# Designing a minibinder against YbgC

An isoleucine in a loop offers a greasy patch on an otherwise arginine-rich surface of our target, the acyl-CoA thioester hydrolase YbgC.

Target sequence: MQSASPSDPRSRPREAAERPQSFTHPATVRYAETDQMGVCHHANFLLYLEDARTAMMAARAVPYGELEKTGIGLPVRQVQVRYKSPAFYEDRLLVEVWIERMRSASVTFGYEIRREDKEAVTVLATAEIELACMDMATRRPRIFPKELRAAFSAD

Starting minibinder: MSEELFDKFVEEIINAEPEEYLAIRKKYVRKAGGTADDVLDLYERLLKRAEKDFKEAKKNGDKELAKKLETFLNNFYDFLLNVDVPESLDD

Every structure and outcome here is a computed prediction, untested by experiment.

Edits always refer to the binder, and contact partners belong to the target. The binder presents helix 3, helix 4 and the loop that follows. Each mutant is built from and compared with the current lead, initially the starting design.

## Mutant 1

Problem: Is L81I + V83I good or bad for binding?

Solution: Bad, the prediction says. In helix 4, Leu81 nestles against the target's Arg77, Ala105, Ala132 and Pro141. Isoleucine, branched nearer the backbone, misses both alanines, suggesting a poorer fit. Loop position 83 keeps its backbone bonds to Ser104.

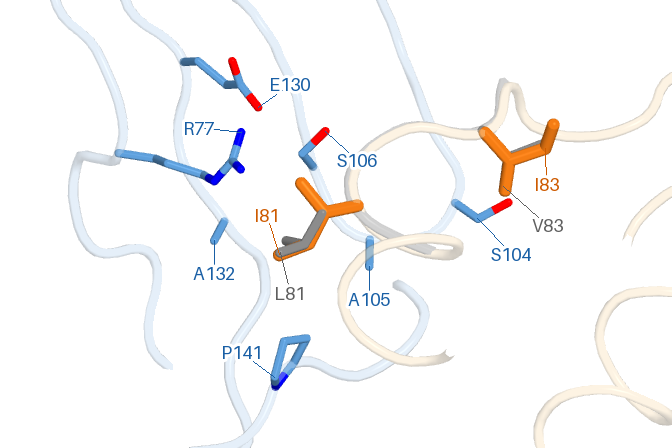
L81I + V83I near target Ser104, Ala105 and Ala132, with old side chains gray, new ones orange and target residues blue. The close-ups each come from a single predicted structure, whose polar contacts are dashed; the text goes by what most predictions agree on, which may be fewer bonds.

## Mutant 2

Problem: Does E44L + L80M improve or worsen binding?

Solution: It worsens predicted binding. Position 44 in helix 3 still touches Ile143. In helix 4, Met80 keeps leucine's Ile143 contact and Ala105 backbone bond, and adds Pro141. These contacts do not explain the decline.

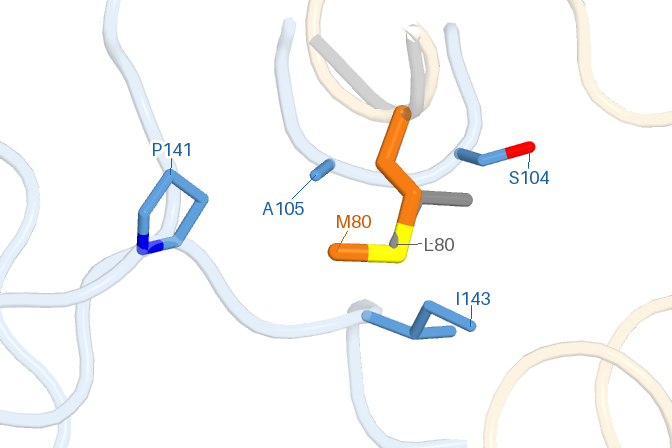
L80M beside target Ala105, Pro141 and Ile143.

## Mutant 3

Problem: What is the effect of L40E + N75D?

Solution: Positive, as modelled. Leu40 in helix 3 merely rests against Ile143 and Arg149. Glutamate keeps the Ile143 contact, forms a salt bridge with Arg149 and hydrogen-bonds to Ser104. That pairing plausibly helps, although N75D, without steady target contact, may contribute. This becomes the current lead.

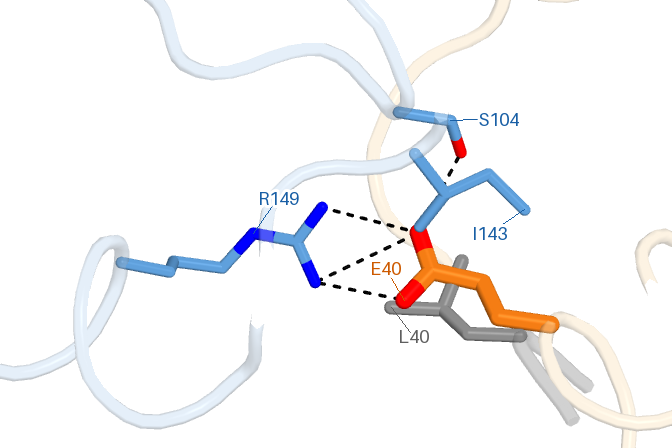
L40E with target Ser104, Ile143 and Arg149.

## Mutant 4

Problem: Could E40H + V85F give a tighter hold?

Solution: No, a much looser predicted hold. His40 keeps the Ser104 bond but loses the Arg149 salt bridge, and binder Asp78 loses its bridge to Arg77. In the loop, Phe85 retains valine's partners, Met102, Arg103 and Arg149. Lost charge pairing or added bulk could be responsible.

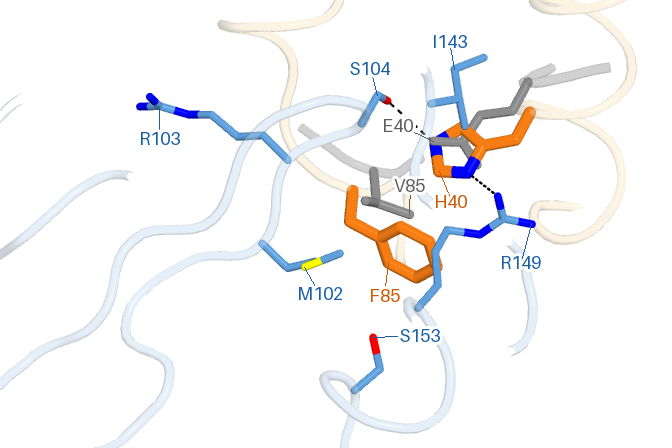
E40H + V85F near target Met102, Arg103 and Arg149.

## Mutant 5

Problem: Is E40Y + L81F good or bad for binding?

Solution: Very bad, by prediction. Tyr40 gives up glutamate's bonds to Ser104 and Arg149. Phe81 keeps leucine's partners, but binder Asn74 and Tyr77 both lose Arg140, suggesting that the larger rings shift the fit.

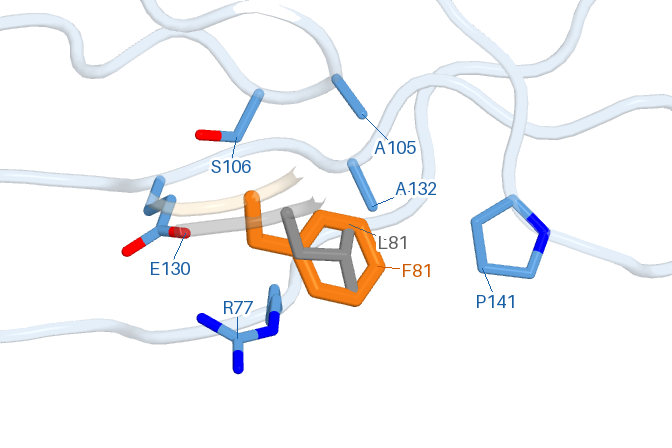
L81F among target Arg77, Ala105, Ala132 and Pro141.

## Mutant 6

Problem: Does L80P + D84P improve or worsen binding?

Solution: It sharply worsens predicted binding, leaving no reliable placement. Previously, Leu80 bonds to Ala105 through its backbone, and Asp84 in the loop pairs with Arg103. Proline probably distorts helix 4 and cannot replace that charge.

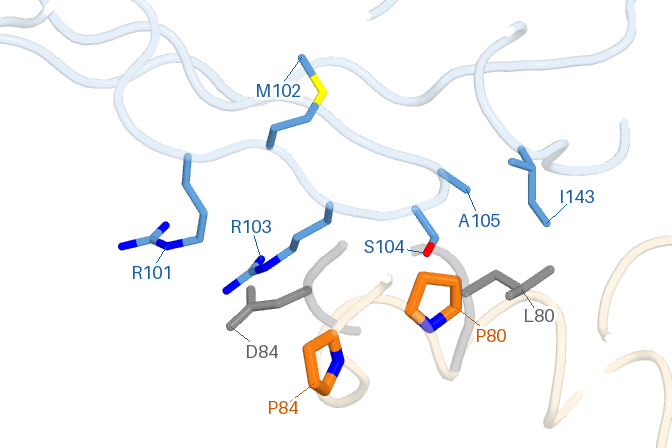
L80P + D84P laid onto the current lead's pose, near target Arg103 and Ala105.

## Mutant 7

Problem: What is the effect of E40L + N82D?

Solution: Negative, as computed. Restoring Leu40 removes the bonds to Ser104 and Arg149. In helix 4, Asp82 turns asparagine's hydrogen bond with Arg77 into a salt bridge, but sits near the like-charged Glu130, and binder Asp78 loses Arg77. The decline fits a preference for glutamate at 40, without isolating it.

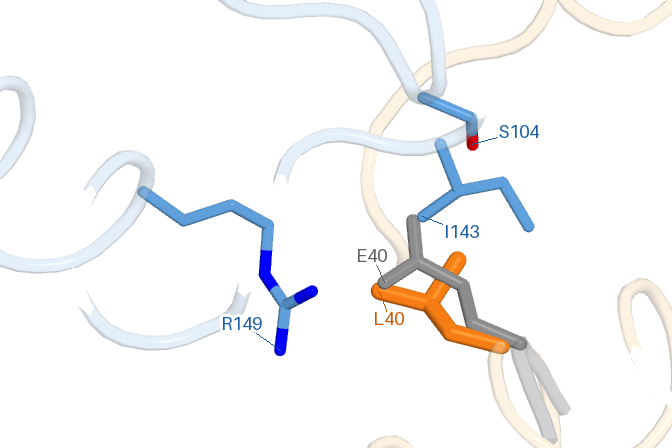
E40L beside target Ser104, Ile143 and Arg149.

## Mutant 8

Problem: Could N74Y + D84L give a tighter hold?

Solution: No, the expected hold is looser. In helix 4, Tyr74 loses asparagine's hydrogen bond to Arg140. Leu84 trades the Arg103 salt bridge for contact with the target's Arg10 and Arg101. These arginines seem to prefer polar partners.

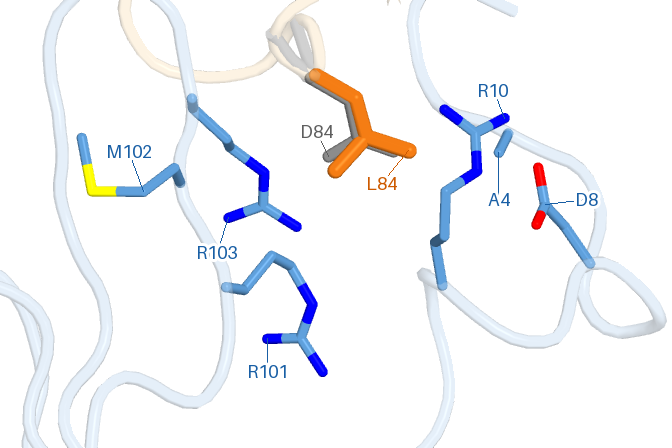
D84L near target Arg10, Arg101 and Arg103, with the old binder laid onto the new pose.

## Mutant 9

Problem: Is E44D + V83P good or bad for binding?

Solution: Very bad in the model, which cannot place the binder confidently. Aspartate has less reach than Glu44, which touches Ile143. Proline lacks an amide hydrogen and restricts the loop, possibly disrupting Val83's backbone pairing with Ser104.

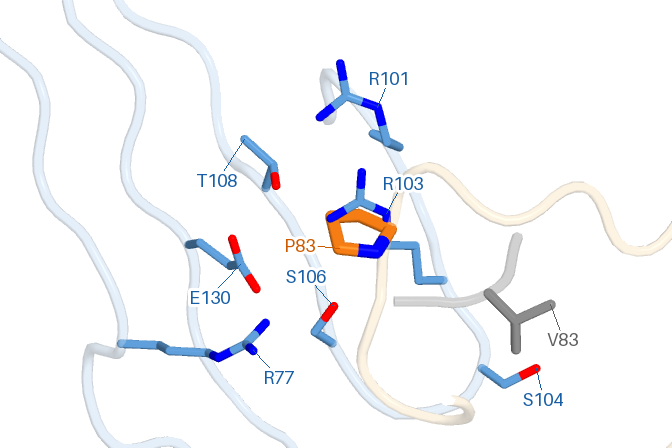
V83P laid onto the current lead's pose, near target Arg103 and Ser104.

## Mutant 10

Problem: Does Y43F + L80F improve or worsen binding?

Solution: It greatly worsens predicted binding. In helix 3, Phe43 loses tyrosine's contact with Ile143. Phe80 spreads onto Pro141 and Arg142 but forfeits the Ala105 backbone bond, as though the ring props the chains apart.

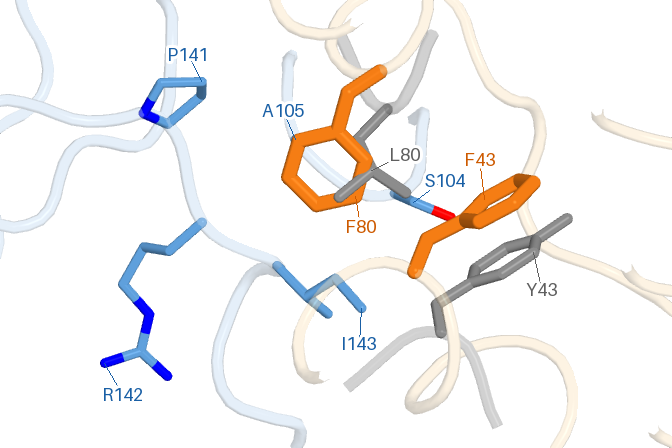
Y43F + L80F around target Ala105, Pro141 and Ile143.

## Mutant 11

Problem: What is the effect of L81I + V85I?

Solution: Negative, by prediction. Ile81 again misses Ala105 and Ala132, and Ile85 loses valine's backbone bond to Met102. As in mutant 1, binder Asn82 lets go of Arg77. The repetition casts suspicion on L81I.

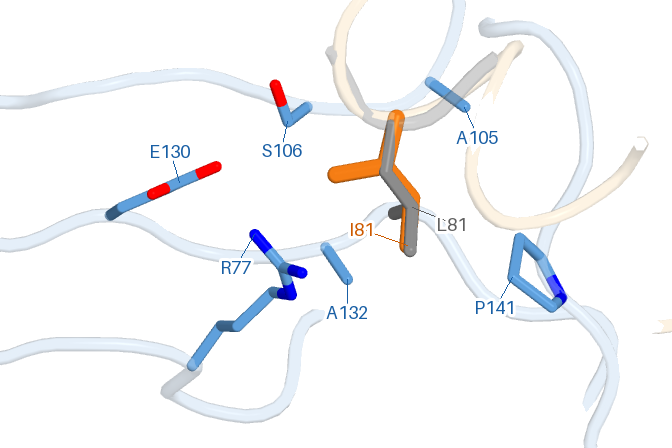
L81I near target Arg77, Ala105 and Ala132.

## Mutant 12

Problem: Could Y43W + N82D give a tighter hold?

Solution: No, the modelled hold loosens. Tyr43 lies against Ile143, whereas the larger Trp43 only grazes it and Ser104. Asp82 bridges to Arg77 and Arg103, though it neighbours Glu130 and binder Asp78 loses Arg77. Poor tryptophan fit is one possible cause.

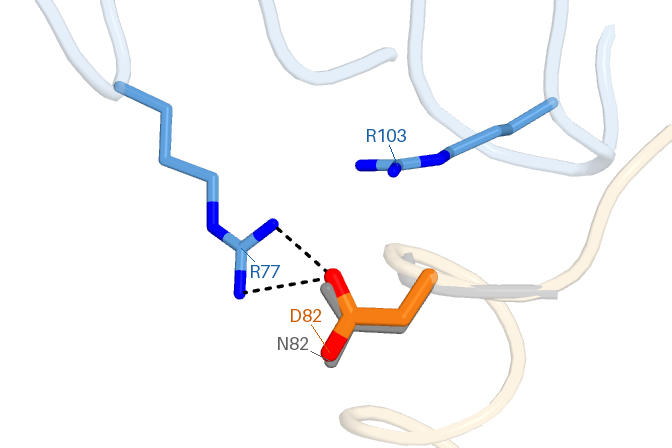
N82D with target Arg77 and Arg103.

## Mutant 13

Problem: Is D41A + L80W good or bad for binding?

Solution: Very bad, as computed, with no dependable binding arrangement. Asp41 in helix 3 has no steady target contact to lose, so the likelier cause is tryptophan crowding Leu80's place beside Ala105 and Ile143.

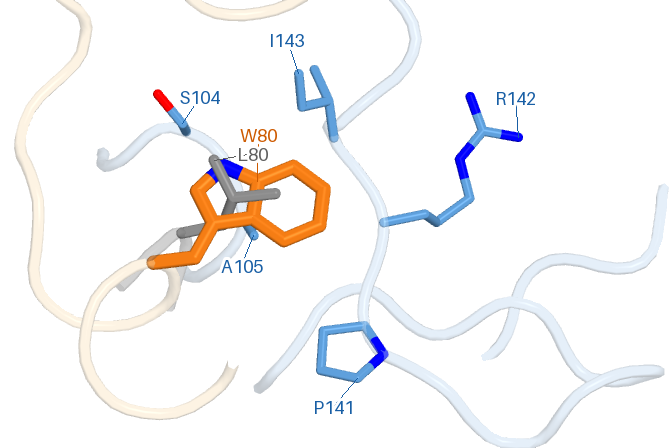
L80W near target Ala105 and Ile143.

## Mutant 14

Problem: Does E40A + L80Y improve or worsen binding?

Solution: It badly worsens predicted binding, and the placement is again uncertain. Alanine cannot make Glu40's bonds to Ser104 and Arg149, while tyrosine puts another ring where Leu80 meets Ile143. Either could hurt.

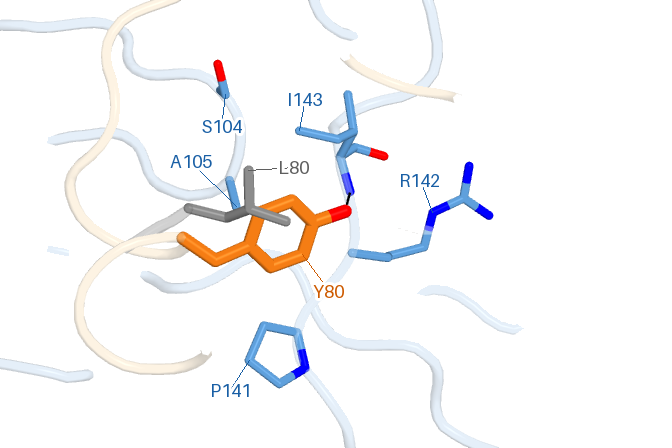
L80Y near target Ala105 and Ile143.

## Mutant 15

Problem: What is the effect of E44I + L80M?

Solution: Negative, the model says. Ile44 only brushes Ile143, and Met80 leaves it for Arg142. Binder Glu40, Asn74 and Asn82 lose their hydrogen bonds to Ser104, Arg140 and Arg77, respectively. Glu40 finds new partners, but these apparently do not compensate.

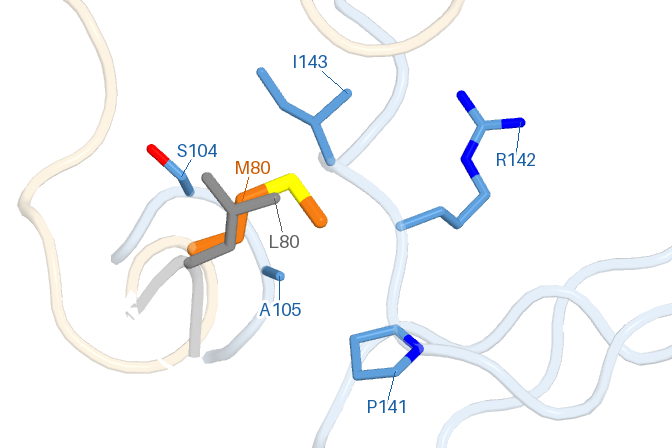
L80M beside target Ala105, Arg142 and Ile143.

## Mutant 16

Problem: Could R25T + N82D give a tighter hold?

Solution: Yes, a tighter predicted hold. Asp82 replaces asparagine's hydrogen bond to Arg77 with a salt bridge and bonds to Arg103 through the backbone, although Glu130 is close and binder Asp78 loses Arg77. Position 25 in helix 2 has no steady target contact, but removing its positive charge may suit this arginine-rich site. Since N82D also appears in mutants 7 and 12, which fare worse, its benefit remains unproven. This becomes the current lead.

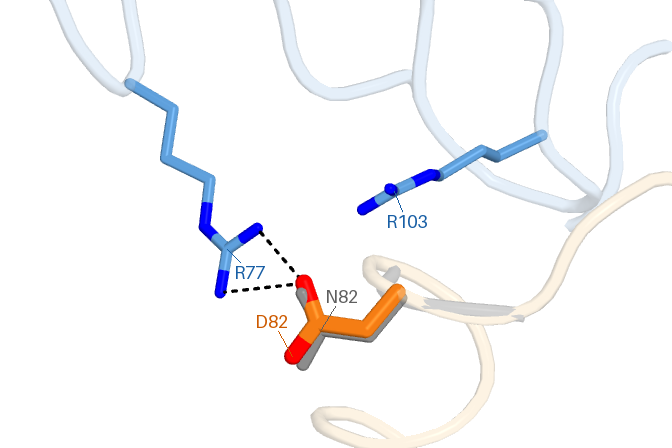
N82D with target Arg77 and Arg103.

## The overall best

Mutant 16 carries L40E + N75D and R25T + N82D. Its predicted binding is far better than the starting design's, and its interface is confidently modelled.

Final sequence: MSEELFDKFVEEIINAEPEEYLAITKKYVRKAGGTADDVEDLYERLLKRAEKDFKEAKKNGDKELAKKLETFLNDFYDFLLDVDVPESLDD

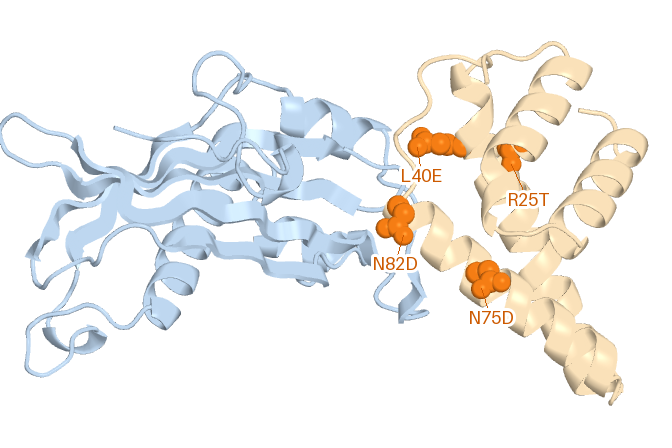
The final complex, with the target pale blue, the binder pale orange and side chains that differ from the start as orange spheres.

## What does this target want?

The predictions favor a snug core on the binder: Leu80, Tyr43 and Glu44 around the target's Ile143, and Leu81 against its Ala105, Ala132 and Pro141. Backbone bonds from binder positions 80, 81 and 83 fasten the target's Ser104 to Ser106 stretch, while a small Val85 lies against Met102.

Around that core, they favor acidic or polar binder residues facing the target's arginines: Glu40 at Arg149, Asp84 at Arg101 and Arg103, Asn74 and Tyr77 at Arg140, and, more tentatively, Asp82 at Arg77.

They disfavor rings at 80 or 81, methionine at 80, isoleucine at 81, prolines in this backbone-bonded region, and losing the acid at 40 or 84. Because every mutant combines edits, each single-position preference remains an inference.